# Shaping an antibody against a SnoaL-like domain protein

The target is a SnoaL-like domain protein from an unclassified Amycolatopsis: METVAEQFNARINAHDLTGLGRLMSDDHRFVDTGGNVVAGKRACLAAWSEFFVAFPEYRNVVDSVTTEGSRISITGHSICPGHPALEGPARWTAVISADELVAEWHVQQG

The starting antibody Fv, numbered sequentially along each chain, is: VH: EVQLQESGPSLVKPSQTLSLTCSVTGDSLGSMFRSWIRKFPGNKLEYMGYIFSTNLIAYHPSLKSRISITRDTSKNQHYLQLSSVTTEDTATYYCANHSLEYWGEGTLVTVSA VL: DIVLTQSPATLSVTPGDSVSLSCRASQSVRSYLHWYQQKSHESPRLLIKYASTLESGIPSRFSGSGSGTDFTLSINSVETEDFGMYFCQQSYTDIMTFGGGTKLEIK

Modelled complex:
């Protein structure tokens, strides 16, 4: 049985904008490894759209998943042949809303 | 009707830092990718690098020790800094989006003593 | 780095001729190969994206073909406005690379 965070990552790996949108709260936020924020579902989907066009082979490999309250952390690494800036160990933390949507997706260096 | 415009000095002395600004207008979706390209005398084009976020940056390997690409989303600008320039860095510098569909007009930077 | 080798270096033609420009990649770039025109004192202009898709506003006399390592830009019935430099560019890797260019000039 997959967590909402794992479902979200599966949509990232499928490059599925519609699926990502269904899992996002309206106030969804993306937080990068430097703490910069893209706020709002529409802006985040636009950023994912641009990212998938640029990196059609990007995917995340999950090693472990940890749940603590409304926070779900996934550790693993990213693969994108030809794009070493995108590869390597990573941690993804999802904040889950009361209605079981992803309110925040935070990428951290693994 | 995305428009990009480079600005900065046209002449830089060897060993100094070349600093350029790209100003972007007409980007209603707020594209995140920002890149720099240069064209050397003799028509050789070199992709210098891009920034997507503060920690998703890629640089040409030959420039990695000398280059910094940054951006200010509130001003819709991005910046190139190239340190320790030599006459071999004389080129026309362009800013562009990631898909290279939209290019700035280019600015010639001459590195000369 | 993926090296893009363009040939010929120079093509001298008369307006009305049809021409083909070659771009060969040192390894497969799939269809992530794009073509640009650059006239003197102008910025590069995107003509063809993803090997064969004509960019909006580009005349239909331009076309592209190929995949993997071998790509062709074709111009059917060259017009005087077409003279200039043509570059291929790959976007398969982080550090995109450009070919050395083909100069299309009047005979």
């Amino acid at each position: 049985m997959e967590t909402v965070a794992e479902q979200f990552n599966a949509r990232i790996n499928a490059h599925d904008l519609t699926g990502l949108g269904r899992l996002m709260s309206d106030d969804h936020r993306f937080v990068d490894t430097g703490g910069n924020v893209v706020a709002g579902k529409r802006a985040c989907l636009a950023a994912w759209s641009e990212f998938f066009v640029a990196f059609p082979e990007y995917r995340n490999v999950v090693d472990s998943v940890t749940t603590e309250g409304s926070r779900i952390s996934i550790t693993g690494h990213s693969i994108c042949p030809g794009h070493p800036a995108l590869e390597g160990p990573a941690r993804w933390t999802a904040v889950i809303s009361a209605d079981e949507l992803v309110a925040e997706w935070h990428v951290q260096q693994g | 009707e995305v428009q990009l415009q480079e600005s900065g000095p046209s002449l830089v002395k060897p060993s100094q830092t070349l600093s350029l600004t790209c100003s972007v207008t007409g980007d209603s979706l707020g594209s995140m990718f920002r890149s720099w390209i240069r064209k050397f005398p003799g028509n050789k084009l070199e992709y210098m690098g891009y920034i997507f976020s503060t920690n998703l940056i890629a640089y040409h390997p030959s420039l990695k020790s000398r280059i910094s690409i940054t951006r200010d989303t509130s001003k819709n600008q991005h910046y190139l800094q190239l340190s320790s320039v030599t006459t071999e860095d004389t080129a026309t510098y362009y800013c562009a989006n990631h898909s290279l569909e939209y290019w700035g007009e280019g600015t010639l930077v001459t590195v000369s003593a | 780095d993926i090296v893009l080798t363009q040939s010929p270096a120079t093509l001298s033609v008369t307006p009305g001729d049809s021409v083909s420009l070659s771009c060969r990649a040192s390894q497969s770039v799939r269809s992530y190969l794009h073509w640009y025109q650059q006239k003197s004192h102008e910025s590069p202009r995107l003509l063809i994206k993803y090997a064969s898709t004509l960019e909006s506003g580009i005349p239909s006399r331009f076309s592209g073909s190929g995949s993997g390592t071998d790509f062709t830009l074709s111009i059917n019935s060259v017009e005087t406005e077409d003279f200039g430099m043509y570059f291929c560019q790959q976007s398969y890797t982080d550090i995109m690379t450009f070919g050395g260019g083909t100069k299309l000039e009047i005979k």

All structures and binding effects here are predictions from computer-modelled interfaces, not measurements.

## Aromatic contacts and the interface rim

Do heavy F52→N and light Y32→F together weaken binding? Yes, predicted binding falls sharply. In the parent, our best design so far, heavy F52 rests against target F51 and light Y32 against target P56. The variant cannot be placed reliably on the target, so its contacts are unknown. Losing a whole ring at heavy 52 seems more disruptive than losing a hydroxyl at light 32, but the pair cannot tell us which is responsible. We keep the parent.

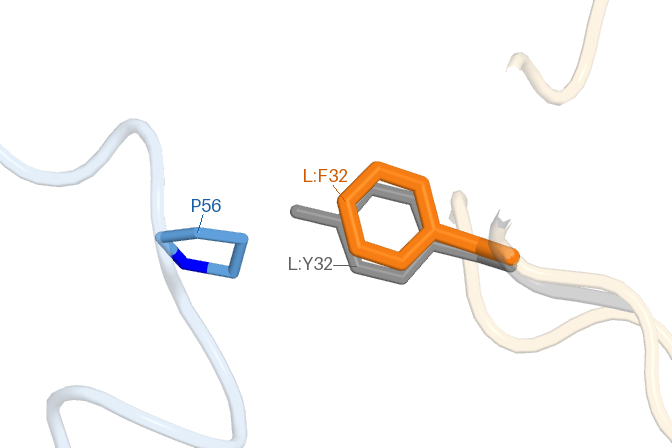
Light Y32→F near target P56, with the variant overlaid on the parent's pose, the old side chain gray, the new one orange and the target blue. These views use one predicted model apiece and draw its polar contacts as dashes; some don't hold up in repeat predictions, and the text doesn't count them.

Where does light Y92→W stand relative to the parent? About level in predicted binding. The backbone hydrogen bond to target H83 survives, and the larger ring reaches target E57 and P81. That added contact brings no clear benefit, and the tyrosine stays.

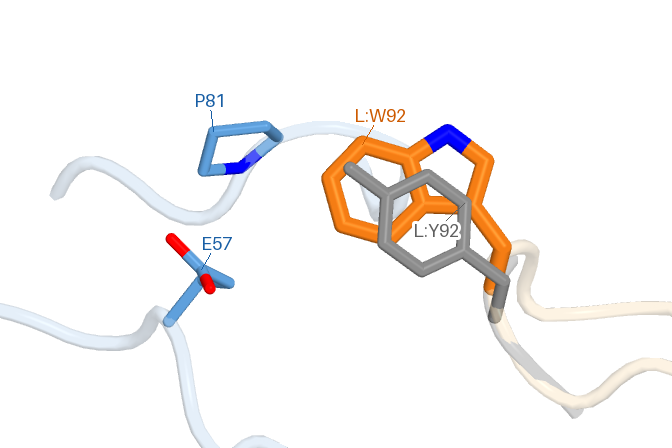
Light Y92→W with target E57 and P81.

Is binding increased, decreased or unchanged by heavy N55→Y with light M96→F? Essentially unchanged, by prediction. Heavy 55 trades a hydrogen bond to target T33 for a ring lying against target D32 and T33, perhaps an even exchange. Light 96 makes no lasting target contact in either form, and heavy L56 loses touch with target A85. Neither replacement is kept.

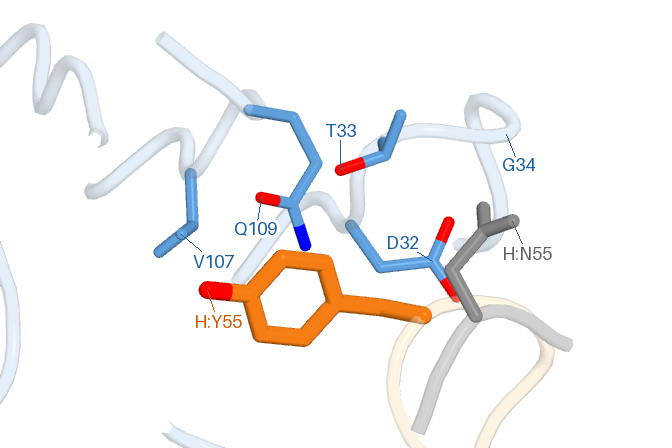
Heavy N55→Y among target residues including D32, T33 and G34.

## The heavy loops and the target helix

Could heavy F33→D with heavy S53→L give a tighter hold? Yes, the modelled hold is tighter. Heavy S53 lay against target D32, whereas leucine reaches target F30, a natural partner for a hydrophobic side chain. Heavy T54 also settles against target N36, and light Y32 gains a hydrogen bond to target E57.

The aspartate is harder to explain. It removes a ring that touched target E50, A54 and F55, and puts a negative charge beside that same glutamate. The gains may outweigh a cost here, but the two effects are not separated. Both replacements enter the parent.

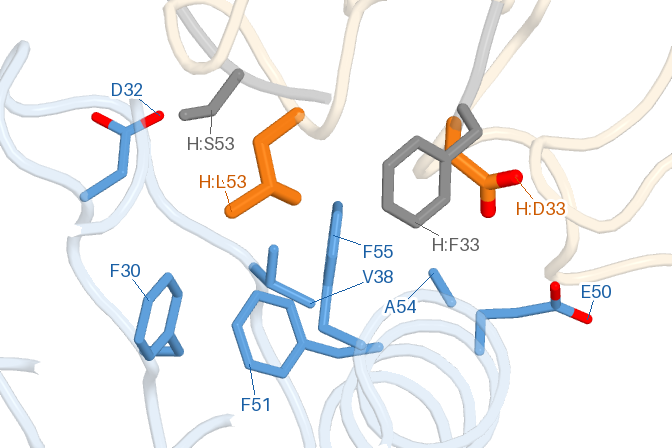
Heavy F33→D and S53→L with target residues including F30, D32, E50, A54 and F55.

Does heavy M32→F weaken binding? No, it greatly strengthens predicted binding. In the first heavy loop, methionine touched target V38 and A47. Phenylalanine keeps both, extends along the helix to target A43, A46 and E50, and joins heavy S31 in making backbone hydrogen bonds to target E50. Alanines leave a shallow, nonpolar surface, which a broad ring probably covers better than a flexible chain. This lone replacement earns the credit and is carried forward.

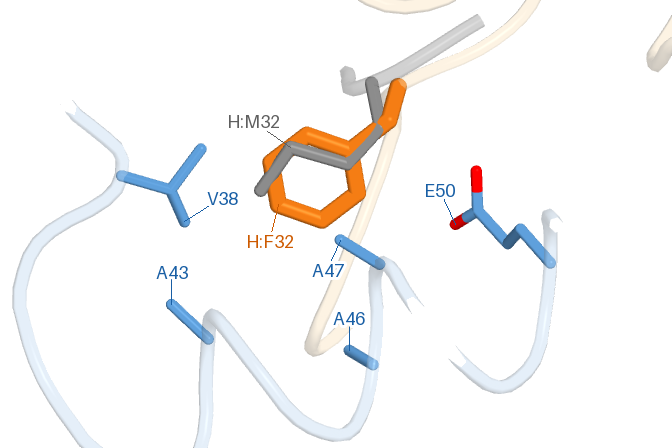
Heavy M32→F with target V38, A43, A46, A47 and E50.

Where does a design with heavy G30→K and light Y92→N stand against this parent? Ahead of it in predicted binding. Neither site explains much: the lysine only grazes target E50, and light 92 remains at the fringe of target P81 and G82. The gain may come from nearby adjustments, as heavy L29 meets target A43 and heavy S99 hydrogen-bonds to the backbone of target V53, although heavy D33 loses a backbone hydrogen bond to target E50. Both replacements are kept.

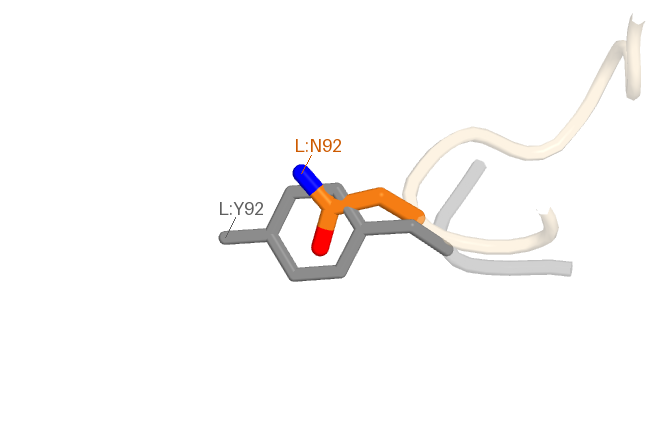
Light Y92→N, with no target residue near enough to draw.

Should we class binding after heavy F32→L and heavy H98→L as increased, decreased or unchanged? Decreased, and by a large predicted margin. Of the ring's contacts, heavy L32 retains only target A47. In the third heavy loop, L98 touches target A54 and F55 just as histidine did. Suspicion therefore falls on the uncovered helix, though neither replacement is isolated. The parent stands.

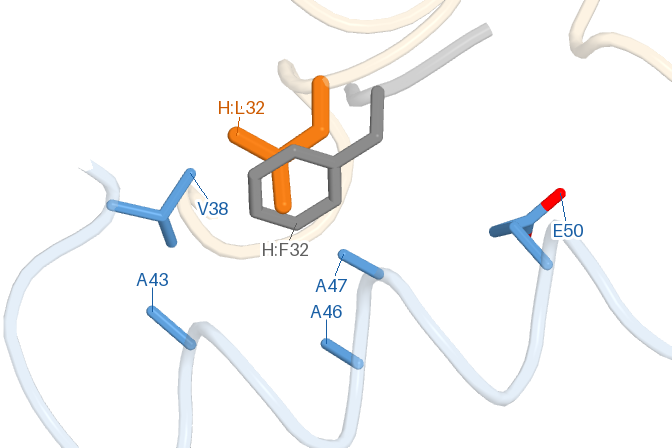
Heavy F32→L beside target V38, A43, A46, A47 and E50.

Could heavy S31→H, heavy L53→V and light T93→L tighten the hold? No, the computed hold is much looser. The shorter valine no longer reaches target F30 and merely brushes target D32. Heavy H31 has no stable target contact, and heavy 31 and 32 both lose their backbone hydrogen bonds to target E50. Either loss could matter, and the new fit of light L93 against target G82 apparently cannot compensate. All three are dropped.

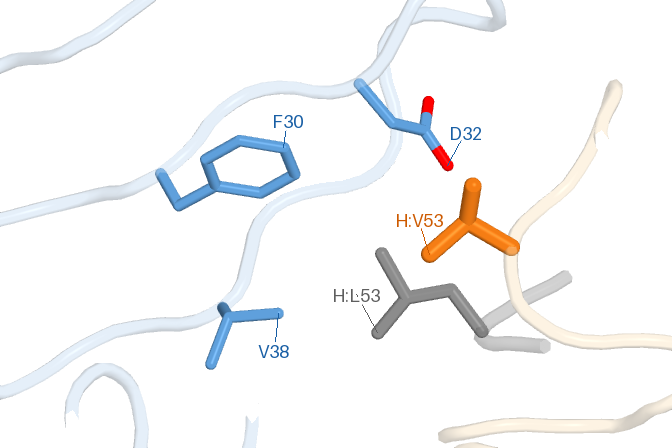
Heavy L53→V with target F30, D32 and V38.

Does pairing heavy F32→L with heavy Y50→Q weaken binding? Yes, the predicted loss is large. Leucine holds target V38 and A47 but gives up the rest of the ring's patch, while glutamine scarcely reaches target F55, where tyrosine rested. The antibody shifts, making new contacts through its second heavy loop as heavy L29 leaves target R42 and A46. Either missing ring may contribute, and we retain the parent.

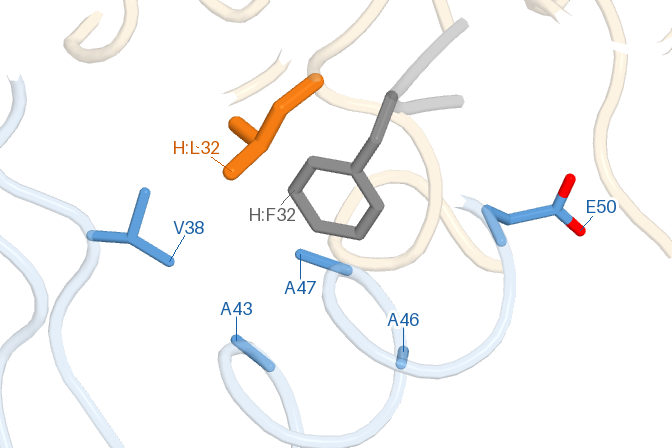
Heavy F32→L shown with target V38, A43, A46, A47 and E50.

## The second heavy loop and the third light loop

Where does heavy N55→Y alone leave us relative to the parent? Roughly level, the prediction says. Again a hydrogen bond to target T33 gives way to ring contact with target D32 and T33. The two arrangements seem to serve about equally, and asparagine stays.

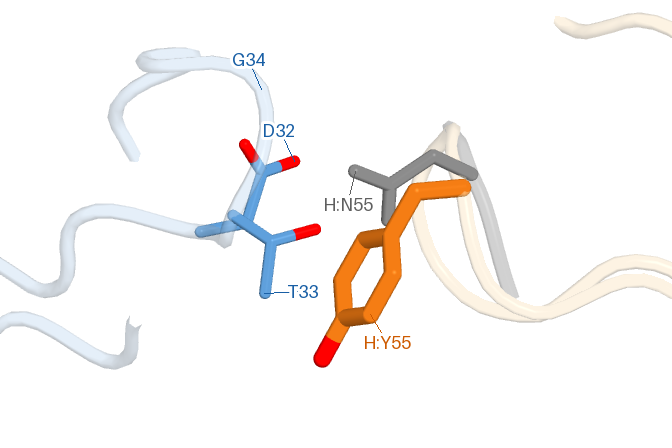
Heavy N55→Y with target D32, T33 and G34.

Does light T93→I increase binding, decrease it or leave it unchanged? Predicted binding is about unchanged. Threonine skims target G82 and H83, and isoleucine skims only the glycine, so there is probably little surface for a greasier side chain to bury. The parent is retained.

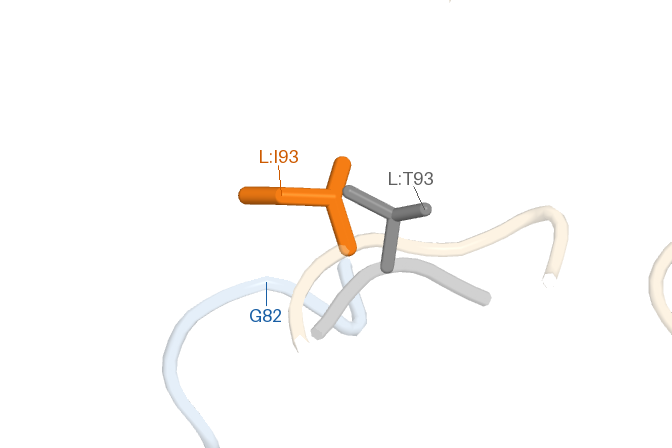
Light T93→I near target G82.

Could heavy F52→N, heavy N55→L and light S91→E secure a firmer hold? No, a far looser one is predicted. Heavy F52 lay against target E50, F51 and F55, and asparagine keeps only the last. Heavy L55 exchanges the hydrogen bond to target T33 for contact with target D32 and G34, while heavy F32 loses target A43 and E50. Light E91 gains a hydrogen bond to target H83, yet the design is set aside. Both designs with heavy N52 fare badly, which suggests, without proving, that the ring matters.

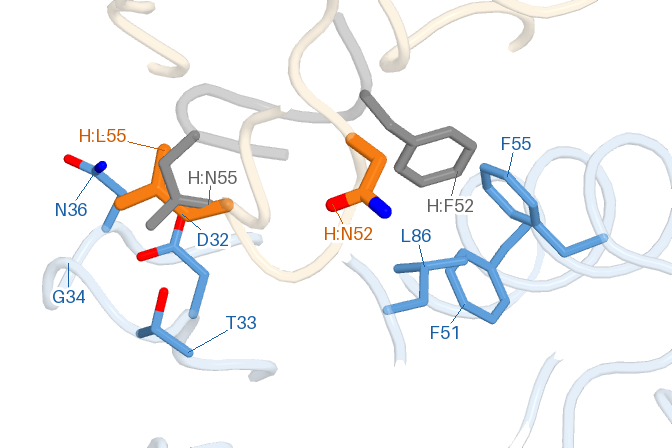
Heavy F52→N and N55→L with target residues including D32, T33, G34, F51 and F55.

Do heavy N55→Q, heavy H98→L and light T93→I weaken binding? No, together they are predicted to strengthen it. Glutamine gives up the hydrogen bond to target T33 and lies against target G34. Heavy L98 keeps target A54 and F55, nonpolar partners that suit leucine, and light I93 still just skirts target G82.

Elsewhere, heavy K30 forms a salt bridge with target E50 and heavy F52 reaches target A47, while heavy F32 loses its contacts with target E50. The charge pairing may help, but no single replacement can claim the gain, and light I93 alone made little difference. All three pass into the parent.

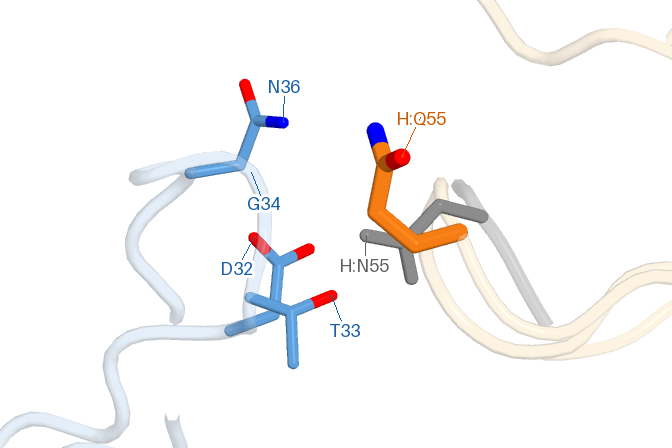
Heavy N55→Q with target D32, T33, G34 and N36.

## The first heavy loop

Where does heavy F32→I stand against the updated parent? Far behind in predicted binding. Isoleucine touches target V38 and A47 but misses target A43 and A46. With nothing else replaced, we can see that hydrophobic character alone is insufficient here, and the ring's reach and flat shape are the likely difference. Phenylalanine stays.

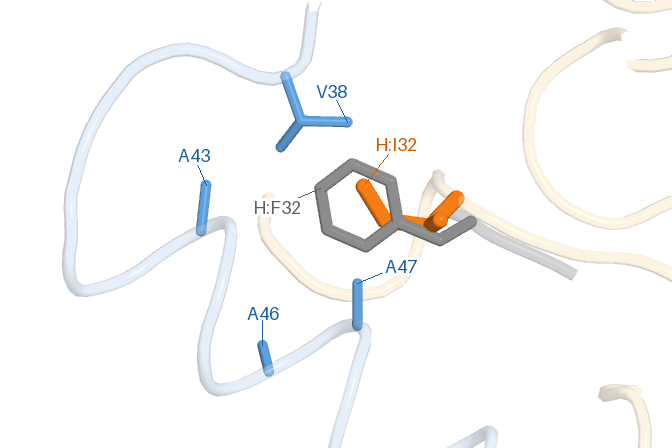
Heavy F32→I with target V38, A43, A46 and A47.

Is binding increased, decreased or unchanged with heavy F32→L and heavy D33→Q? Greatly decreased, as modelled. Glutamine removes a negative charge beside target E50, and both new residues make backbone hydrogen bonds to that glutamate. However, leucine lets go of target V38 and A43, and target E50 loses its salt bridge with heavy K30 and its hydrogen bond with heavy Y102. Any relief of repulsion appears too small to offset these losses, so the parent remains.

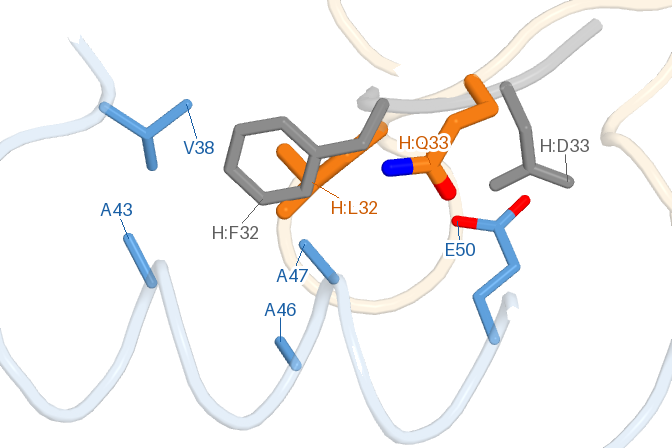
Heavy F32→L and D33→Q with target V38, A43, A46, A47 and E50.

## The whole interface

The best design overall carries heavy G30→K, M32→F, F33→D, S53→L, N55→Q and H98→L, with light Y92→N and T93→I. Its interface is confidently modelled, and it is predicted to bind far better than the start.

Its sequence is: VH: EVQLQESGPSLVKPSQTLSLTCSVTGDSLKSFDRSWIRKFPGNKLEYMGYIFLTQLIAYHPSLKSRISITRDTSKNQHYLQLSSVTTEDTATYYCANLSLEYWGEGTLVTVSA VL: DIVLTQSPATLSVTPGDSVSLSCRASQSVRSYLHWYQQKSHESPRLLIKYASTLESGIPSRFSGSGSGTDFTLSINSVETEDFGMYFCQQSNIDIMTFGGGTKLEIK

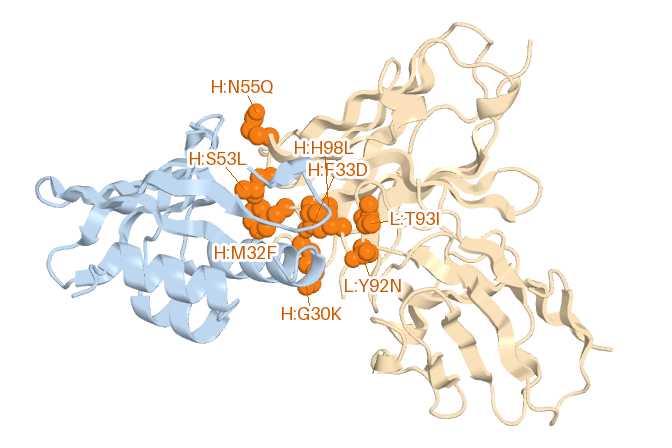
The final complex, with the target pale blue, the antibody pale orange and side chains that differ from the start as orange spheres.

So what does this target want? The predictions most clearly favor phenylalanine at heavy 32, spread across target V38, A43, A46 and A47. Less directly, since the evidence comes from combined replacements, they favor aromatic rings at heavy 50 and 52 against target F55 and F51, and a leucine at heavy 53 long enough to reach target F30.

Around this nonpolar core, the favored design meets target E50 with heavy K30, N97 and Y102, target E57 with light R30 and Y32, and target D32 and N36 with heavy T54. Heavy 55 and light 92 and 93 accept some variety, but extra bulk alone brings no predicted gain there. Above all, the predictions argue against methionine, leucine or isoleucine at heavy 32, and they caution against trading the core's other rings for smaller polar side chains.